# Tuning a nanobody against a cyclic nucleotide-binding domain

The target is a protein containing a cyclic nucleotide-binding domain. The nanobody sits on a site built from helices, strands and loops, where hydrophobic side chains lie beside charged ones. All structures and binding outcomes here are computed, and none comes from a measurement.

Target sequence: MFSQFRNKFPLTNEKWLEYTGYFNRVEIPAKTTLLEEGEISKKLFIIEKGCIRVWFNNNGKDLTTQFFFENQSVASIESFMKKIPSPVVVETIEPAIVWWIHKNDLDKILDEIKEIPELRERLINMLFERTFDYMKYFVSFIKDSPTQRYLNLIEERPQIIQRVPQHYIASYLGVTTVHLSRIKSKLLHNK

Starting nanobody: EVQLVESGGGLVQPGGSLRLSCAASGFTVSLHQMSWVRQAPGKGLEWIGRINTQGITIYNPSLKSLVTISRDNSKNTLYLQMNSLRAEDTATYYCATDDPVKFSDGYFDYWGQGTTVTVSS

Here is the predicted structure of the unmutated complex.
């Protein structure tokens, strides 16, 4: 149960068991909606196995903002924190094992952690790292062509290329599946 | 169809004990976080406690000495054992889950119809 995280947090065994005891482990099929657009997010998920996609509908078009893999946490953060309708869908795209925690319980954990300087610093660093990742993807979407964004995935996030079905990759790059196929074909021929 | 049906309520003397049952259909109890909630006549809802998918129970501190929550996965049934009952424990008792179908259509928390417990001499 979260054994891969145990050494990342300087917690006593008693505190570790208390905090992990708030979580619910579930096995979930692929293509399962964990949060609908417009719902208020009440749960944060940690992925033991599988992949979760965050996306929204833009005038009938599916647009992916992020993929999350093992050991990552995911929620519709603004909805979760502010208790407002979610602008995004949270969905599994392969069979998954996730641990979820209700916001009320997570708030108890965070309230205790923020009073402990080392744990507070780790939490702050985790939040900044997530922010840097989103800023990188945002800047890349404005700056780079779809072909360059695909090349960036190969170099920086090969896990997406290896595991994620092509139509979700196209959604993430903001292109059609036909356009993605052309990009891939052009890169192979221009080697 | 998701359904939760409470049973086992009735009249009990002060100091007595009672076990309430919540039979679930349309989903698997052990795969969800399950709660007991009660409402005394003319009062608001009071959360009693819960059991999560790991089997870990958490109780309302004011009720902790009174109650035990358990489940029987083979019967898909949630239980609330109540001991040393007092007149103030007179209420309608509900089982509930936060989101038993969230992974399919996910629109509402589900509640049973309730079972009434009356503690009276």
């Amino acid at each position: 149960m979260f054994s891969q995280f145990r050494n990342k947090f300087p917690l006593t065994n008693e505190k570790w068991l208390e905090y992990t005891g708030y979580f619910n482990r579930v096995e979930i099929p692929a293509k399962t909606t964990l949060l609908e657009e417009g719902e208020i997010s009440k749960k944060l998920f940690i992925i033991e196995k599988g992949c979760i996609r965050v996306w929204f509908n833009n005038n009938g078009k599916d647009l992916t903002t992020q993929f999350f893999f093992e050991n990552q946490s995911v929620a519709s953060i603004e909805s979760f924190m502010k208790k407002i309708p979610s602008p995004v869908v949270v969905e599994t795209i392969e069979p998954a094992i996730v641990w979820w925690i209700h916001k009320n319980d997570l708030d108890k954990i965070l309230d205790e952690i923020k009073e402990i300087p080392e744990l507070r610093e780790r939490l702050i660093n985790m939040l900044f790292e997530r922010t840097f990742d989103y800023m990188k993807y945002f800047v890349s979407f404005i700056k780079d062509s779809p072909t360059q964004r695909y090349l960036n995935l190969i170099e920086e996030r090969p896990q997406i290329i290896q595991r994620v079905p092509q139509h979700y990759i196209a959604s993430y790059l903001g292109v059609t599946t036909v356009h993605l196929s052309r990009i891939k074909s052009k890169l192979l021929h221009n080697k | 169809e998701v359904q939760l049906v409470e049973s086992g309520g009735g009249l009990v003397q002060p100091g007595g004990s009672l076990r309430l049952s919540c039979a679930a259909s349309g989903f698997t109890v052990s795969l969800h976080q399950m709660s007991w909630v009660r409402q005394a006549p003319g009062k608001g809802l009071e959360w009693i406690g819960r059991i999560n998918t790991q089997g870990i129970t958490i109780y309302n501190p004011s009720l902790k000495s009174l109650v035990t929550i358990s489940r029987d996965n083979s019967k898909n049934t949630l239980y609330l054992q109540m001991n040393s009952l007092r007149a103030e424990d007179t209420a309608t008792y509900y089982c509930a889950t936060d989101d038993p179908v969230k992974f399919s259509d996910g629109y509402f928390d589900y509640w049973g119809q309730g079972t009434t417990v009356t503690v009276s001499s």

Numbering runs sequentially along each chain, with no antibody scheme. At the start, the binder's CDR2 loop lies along target residues T20 to R25, and its R50 pairs with target D105. In CDR1, Q33 hydrogen-bonds to target N24, while F103 in CDR3 rests against target I28, T32 and L34.

## N52→W + K102→I

What happens when two polar residues turn hydrophobic? Computed binding goes down sharply, and the variant has no reliable pose. Binder N52 normally hydrogen-bonds to the target backbone at G21 and F23, whereas K102 only grazes the surface. Losing the small amide is a plausible cause, though the mutations are not tested separately.

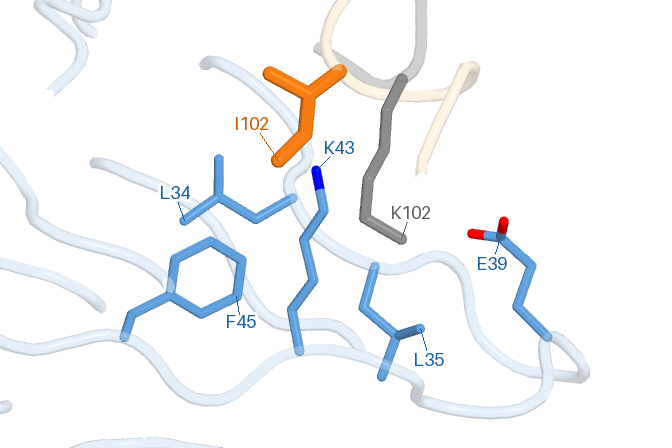
K102→I near target L34, E39 and K43, with the old side chain in gray, the new one in orange and target residues in blue. In every panel, a dashed line is a polar contact in that particular model; only those that persist from model to model count as bonds in the text.

## L31→V + G106→K

Do a shorter CDR1 side chain and a new CDR3 lysine matter? Predicted binding stays about the same, so the starting design is kept. Valine gives up a faint contact with target V26, and the lysine only brushes target K42. Neither position appears to contribute much in either form.

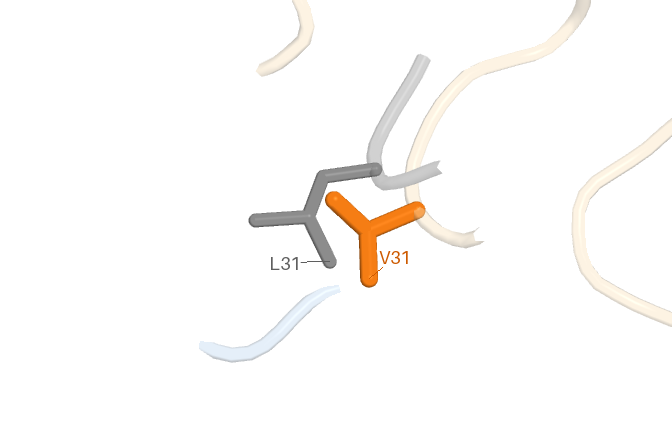
L31→V, with no target residue near enough to draw.

## D105→G + G106→D

What if the binder's aspartate moves one place along? The predicted effect is positive, and this becomes the best design so far. Neither original residue has a steady target contact. Now D106 forms a salt bridge with target K42 and a hydrogen bond with H102, while G105 skims K42 and K43. Binder Y107 also gains a hydrogen bond to target D105. The swap seems to put the negative charge within reach of a partner.

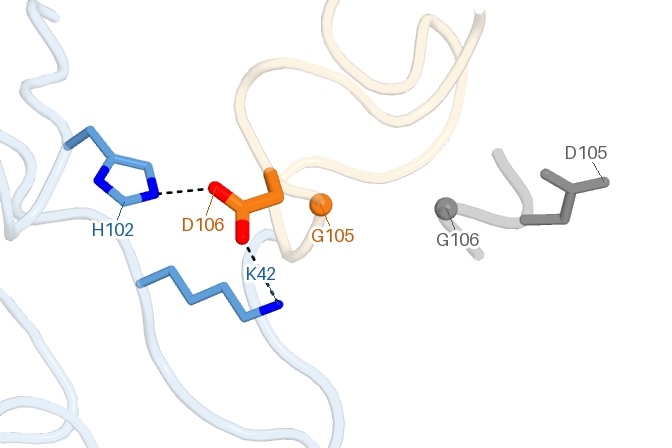
D105→G + G106→D beside target K42 and H102, with the old binder overlaid on the new pose.

## S104→D + D106→E

How does the loop take an extra acid and a longer one? The pair is expected to reduce affinity. Binder S104 hydrogen-bonds to target E39, but aspartate sets a negative charge against that glutamate. E106 keeps the charge of D106 yet loses its contacts with target K42 and H102, suggesting that length matters as well as charge.

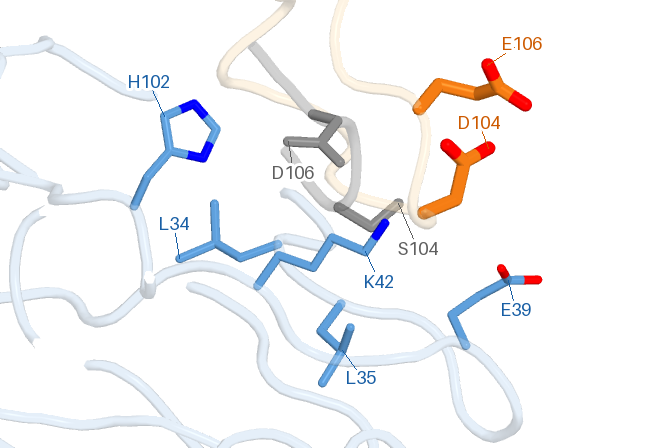
S104→D + D106→E with target E39, K42 and H102.

## F103→Y + G105→L

Is there room for a hydroxyl and a leucine? Computed binding goes down. Tyrosine keeps most of the phenylalanine's contacts but leaves target T32. Leucine adds only glancing contact, and binder D106 loses its hydrogen bond to target H102. The hydroxyl may suit its greasy surroundings poorly, or the loop may need glycine's flexibility.

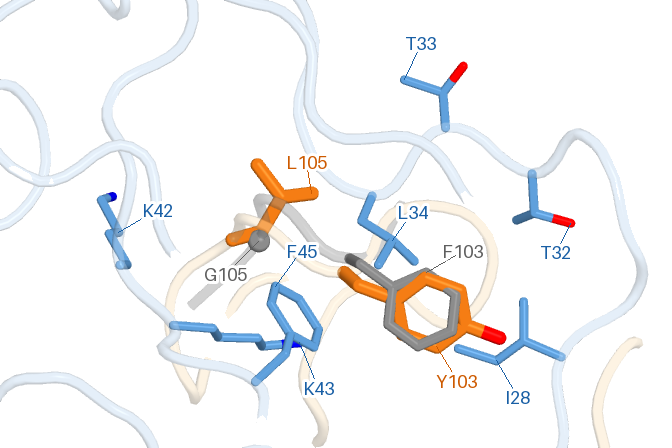
F103→Y + G105→L among target I28, T32, L34, K42, K43 and F45.

## D98→S + F103→M

What comes of trading an acid for serine and a ring for a flexible chain? The variant is predicted to boost binding greatly, and it becomes the best design so far.

Binder M103 leaves target I28 and T32, keeps L34 and F45, and reaches L35, V74, A75 and V90. Its backbone hydrogen-bonds to the target backbone at L34, K42 and K43. Methionine probably threads into a hydrophobic pocket that the rigid ring cannot fill. Meanwhile, S98 replaces a salt bridge to target K43 with a hydrogen bond and rests against target W100, so either mutation may contribute.

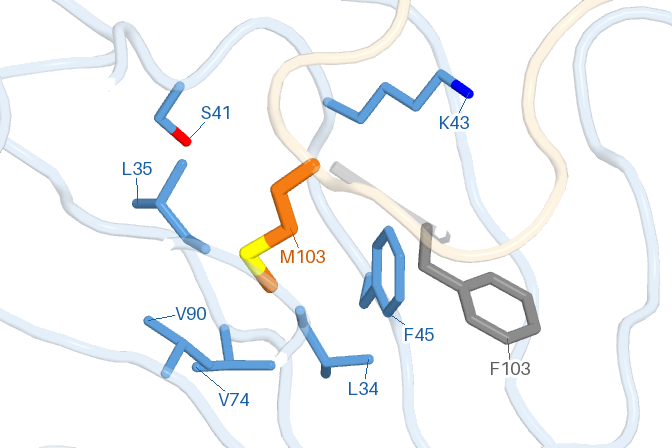
F103→M among target L34, L35, F45, V74 and V90, with the old binder overlaid on the new pose.

## D106→G + Y107→D

Can the aspartate move another step? The predicted effect is negative. Glycine retains a hydrogen bond to target H102 through its backbone but cannot form the salt bridge with K42. Binder D107 also holds H102, yet lacks the tyrosine's contacts with target N104 and D105. Both losses could count.

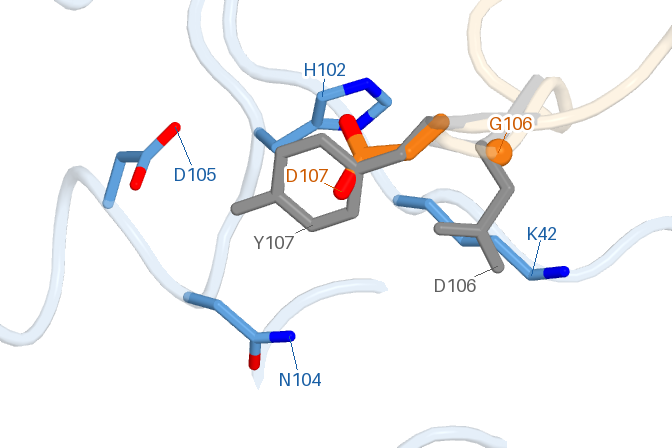
D106→G + Y107→D beside target K42, H102, N104 and D105.

## T53→N + D106→G

What if that glycine comes with a CDR2 mutation instead? This pairing is predicted to diminish binding. Asparagine preserves the threonine's contacts with target N24 and R25, so the missing salt bridge to target K42 is the likelier cause. A new one between binder K102 and target E39 apparently does not compensate.

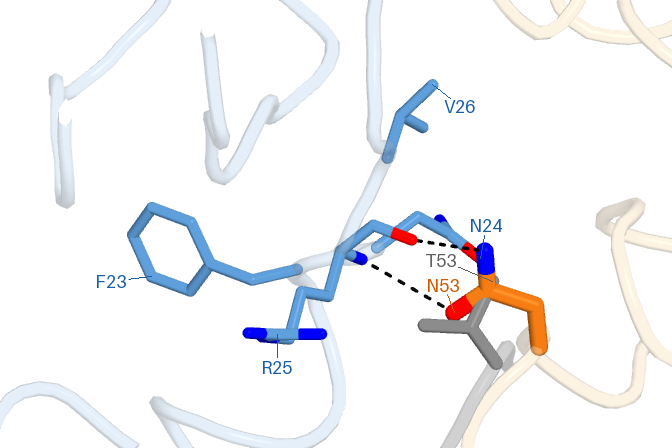
T53→N alongside target F23, N24, R25 and V26.

## S104→P + Y107→T

How does CDR3 respond to proline and threonine? Computed binding falls steeply, and no dependable pose emerges. Proline removes the hydroxyl facing target E39 and constrains the backbone. Threonine is probably too short to span target H102, N104 and D105 as tyrosine does. Without a pose, both explanations remain tentative.

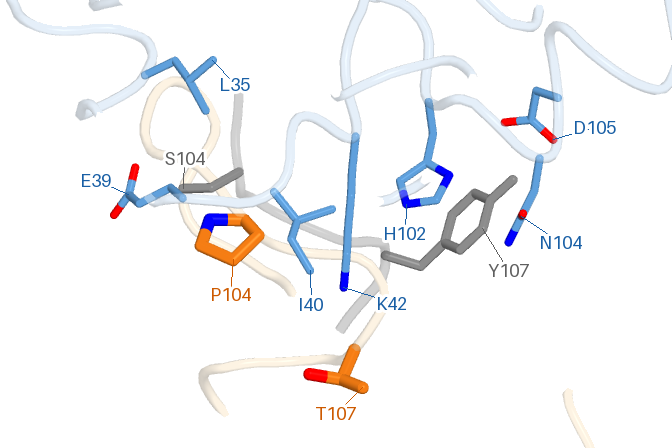
S104→P + Y107→T with target E39, H102, N104 and D105.

## T53→I + S98→Q

Can larger residues replace two small hydroxyl-bearing ones? They are expected to reduce affinity substantially. Binder I53 abandons target N24 and R25 for M1 and W99, and Q98 loses the hydrogen bond to target K43. Binder Q33 also lets go of target N24 and W100, suggesting a disturbance that spreads across the interface.

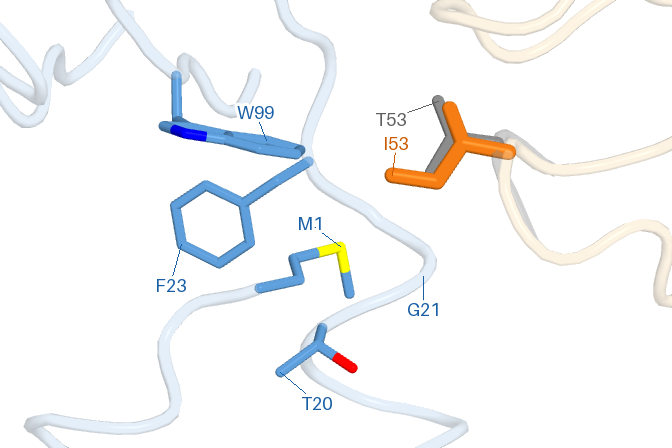
T53→I near target M1, F23 and W99, with the old binder overlaid on the new pose.

## Q33→E + I58→K

What do new charges in CDR1 and CDR2 do? Computed binding hardly moves, and neither mutation is carried forward. Binder E33 keeps the contacts with target N24 and W100 and adds a hydrogen bond to H102. K58 lies against target Y22, as isoleucine does. Hydrogen bonds gained elsewhere may offset lost packing at target L17 and G21.

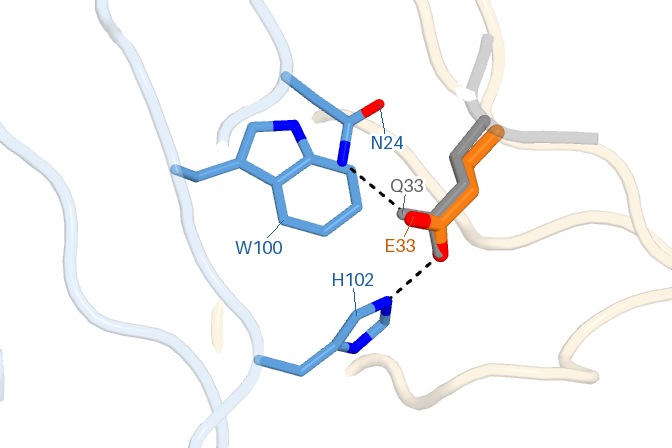
Q33→E with target N24, W100 and H102.

## D106→W + Y107→Q

Could the aromatic ring sit one position earlier? The predicted effect is strongly negative. Despite its size, tryptophan only brushes target K42 and H102, where aspartate makes a salt bridge and a hydrogen bond. Glutamine still touches H102 but loses the tyrosine's hydrogen bonds. Bulk seems a poor substitute for these polar contacts.

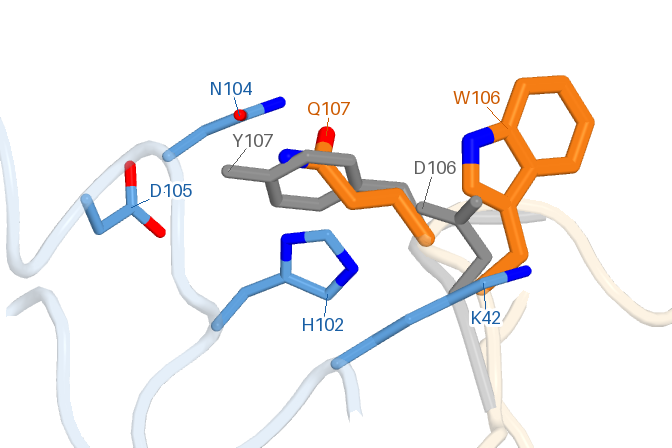
D106→W + Y107→Q near target K42, H102, N104 and D105.

## I56→Y + P100→M

What about larger side chains in both CDR2 and CDR3? Computed binding goes down a long way. Tyrosine keeps the isoleucine's contact with target G21 but loses L17. Methionine meets target V26 and W100 more fully than proline does, yet binder V101 leaves target I28 and D106 loses its bond to target H102. Proline may matter mainly for the loop's shape.

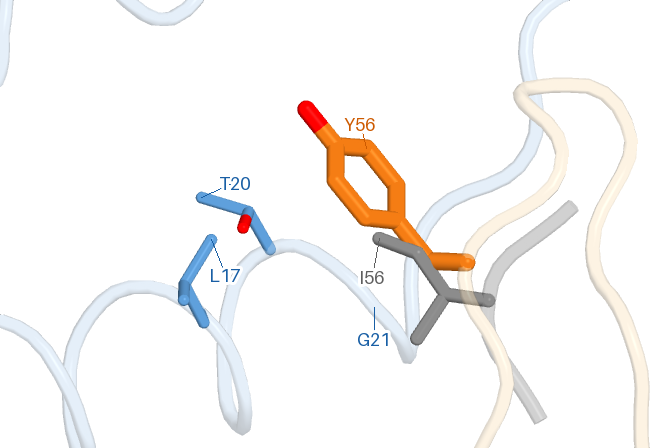
I56→Y beside target L17, T20 and G21.

## V101→F + S104→E

How do a ring and a glutamate fare in CDR3? Together they are predicted to diminish binding. Phenylalanine keeps the valine's contact with target I28 and adds V26. Glutamate, however, replaces the hydrogen bond to target E39 with a close like charge. That echoes S104→D and points to repulsion.

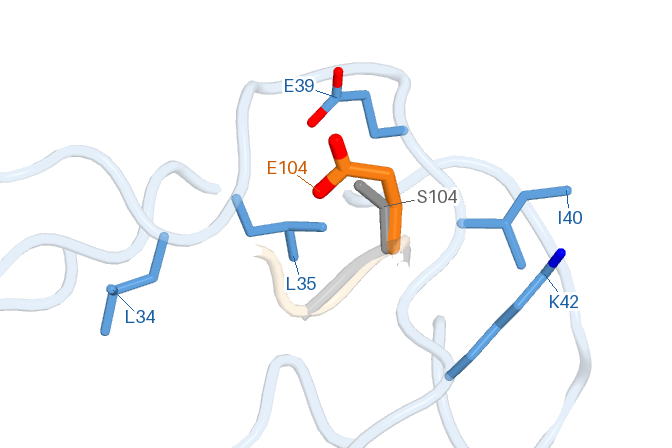
S104→E near target L35, E39 and K42.

## I56→M + P100→W

Does it matter if position 56 takes the methionine and position 100 the ring? This variant too is expected to reduce affinity greatly. The pose shifts, and binder M56 loses target L17. The new tryptophan lies against target H102, away from the proline's light contacts, and binder S98 loses its hydrogen bond to target K43. Altered loop shape is again a possible cause.

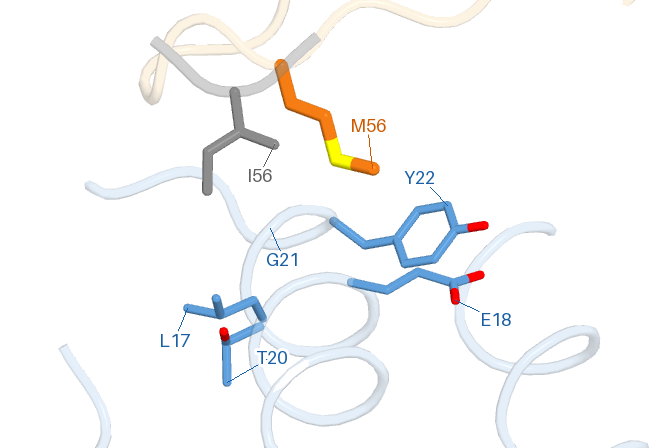
I56→M alongside target L17, G21 and Y22.

## V101→S + D106→G

What follows from trimming two CDR3 side chains? Computed binding drops heavily. Serine loses the valine's hydrophobic contact with target I28, and glycine gives up the salt bridge to target K42. Binder Q33 also moves from target N24 and W100 to Y22, so these CDR3 contacts may help position the other loops.

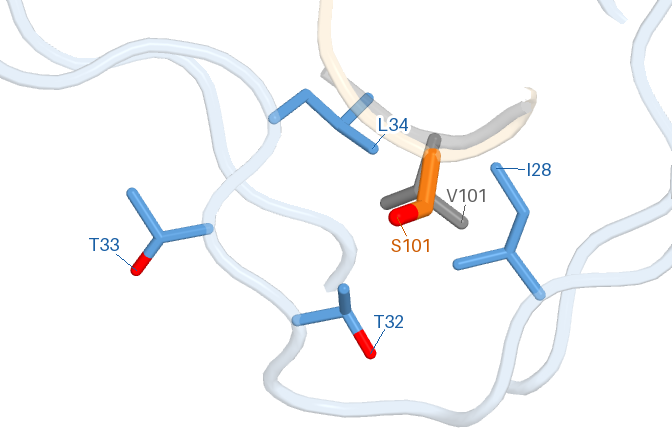
V101→S with target I28, T32, T33 and L34.

## D98→S + F103→M + D105→G + G106→D

The best design overall carries these four mutations, and its predicted binding is far stronger than that of the start.

Final nanobody: EVQLVESGGGLVQPGGSLRLSCAASGFTVSLHQMSWVRQAPGKGLEWIGRINTQGITIYNPSLKSLVTISRDNSKNTLYLQMNSLRAEDTATYYCATSDPVKMSGDYFDYWGQGTTVTVSS

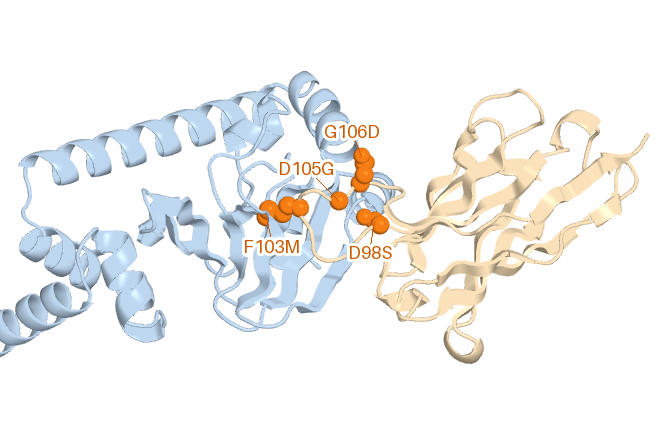
The final complex, with the target in pale blue, the binder in pale orange and the mutated side chains as orange spheres.

## What this target wants from a binder

The predictions favor a CDR3 with a flexible hydrophobic residue, M103, reaching target L34, L35, F45, V74, A75 and V90. Around it, they favor a small polar S98 by target K43, an uncharged S104 by E39, and the short acid D106 against K42 and H102, preceded by glycine. Binder Y107 spans target H102 to D105, V101 covers I28, and P100 may hold the loop in shape.

In CDR2, they favor compact polar residues at 52 and 53 for bonding to the target backbone, with I56 against the target helix and R50 paired with target D105. Binder positions 31, 33 and 58 appear more tolerant.

Since the mutations come in pairs, these individual roles are inferences. The predictions argue against an acid at binder position 104, bulky replacements at 52, 56 or 100, and giving up either D106 or Y107.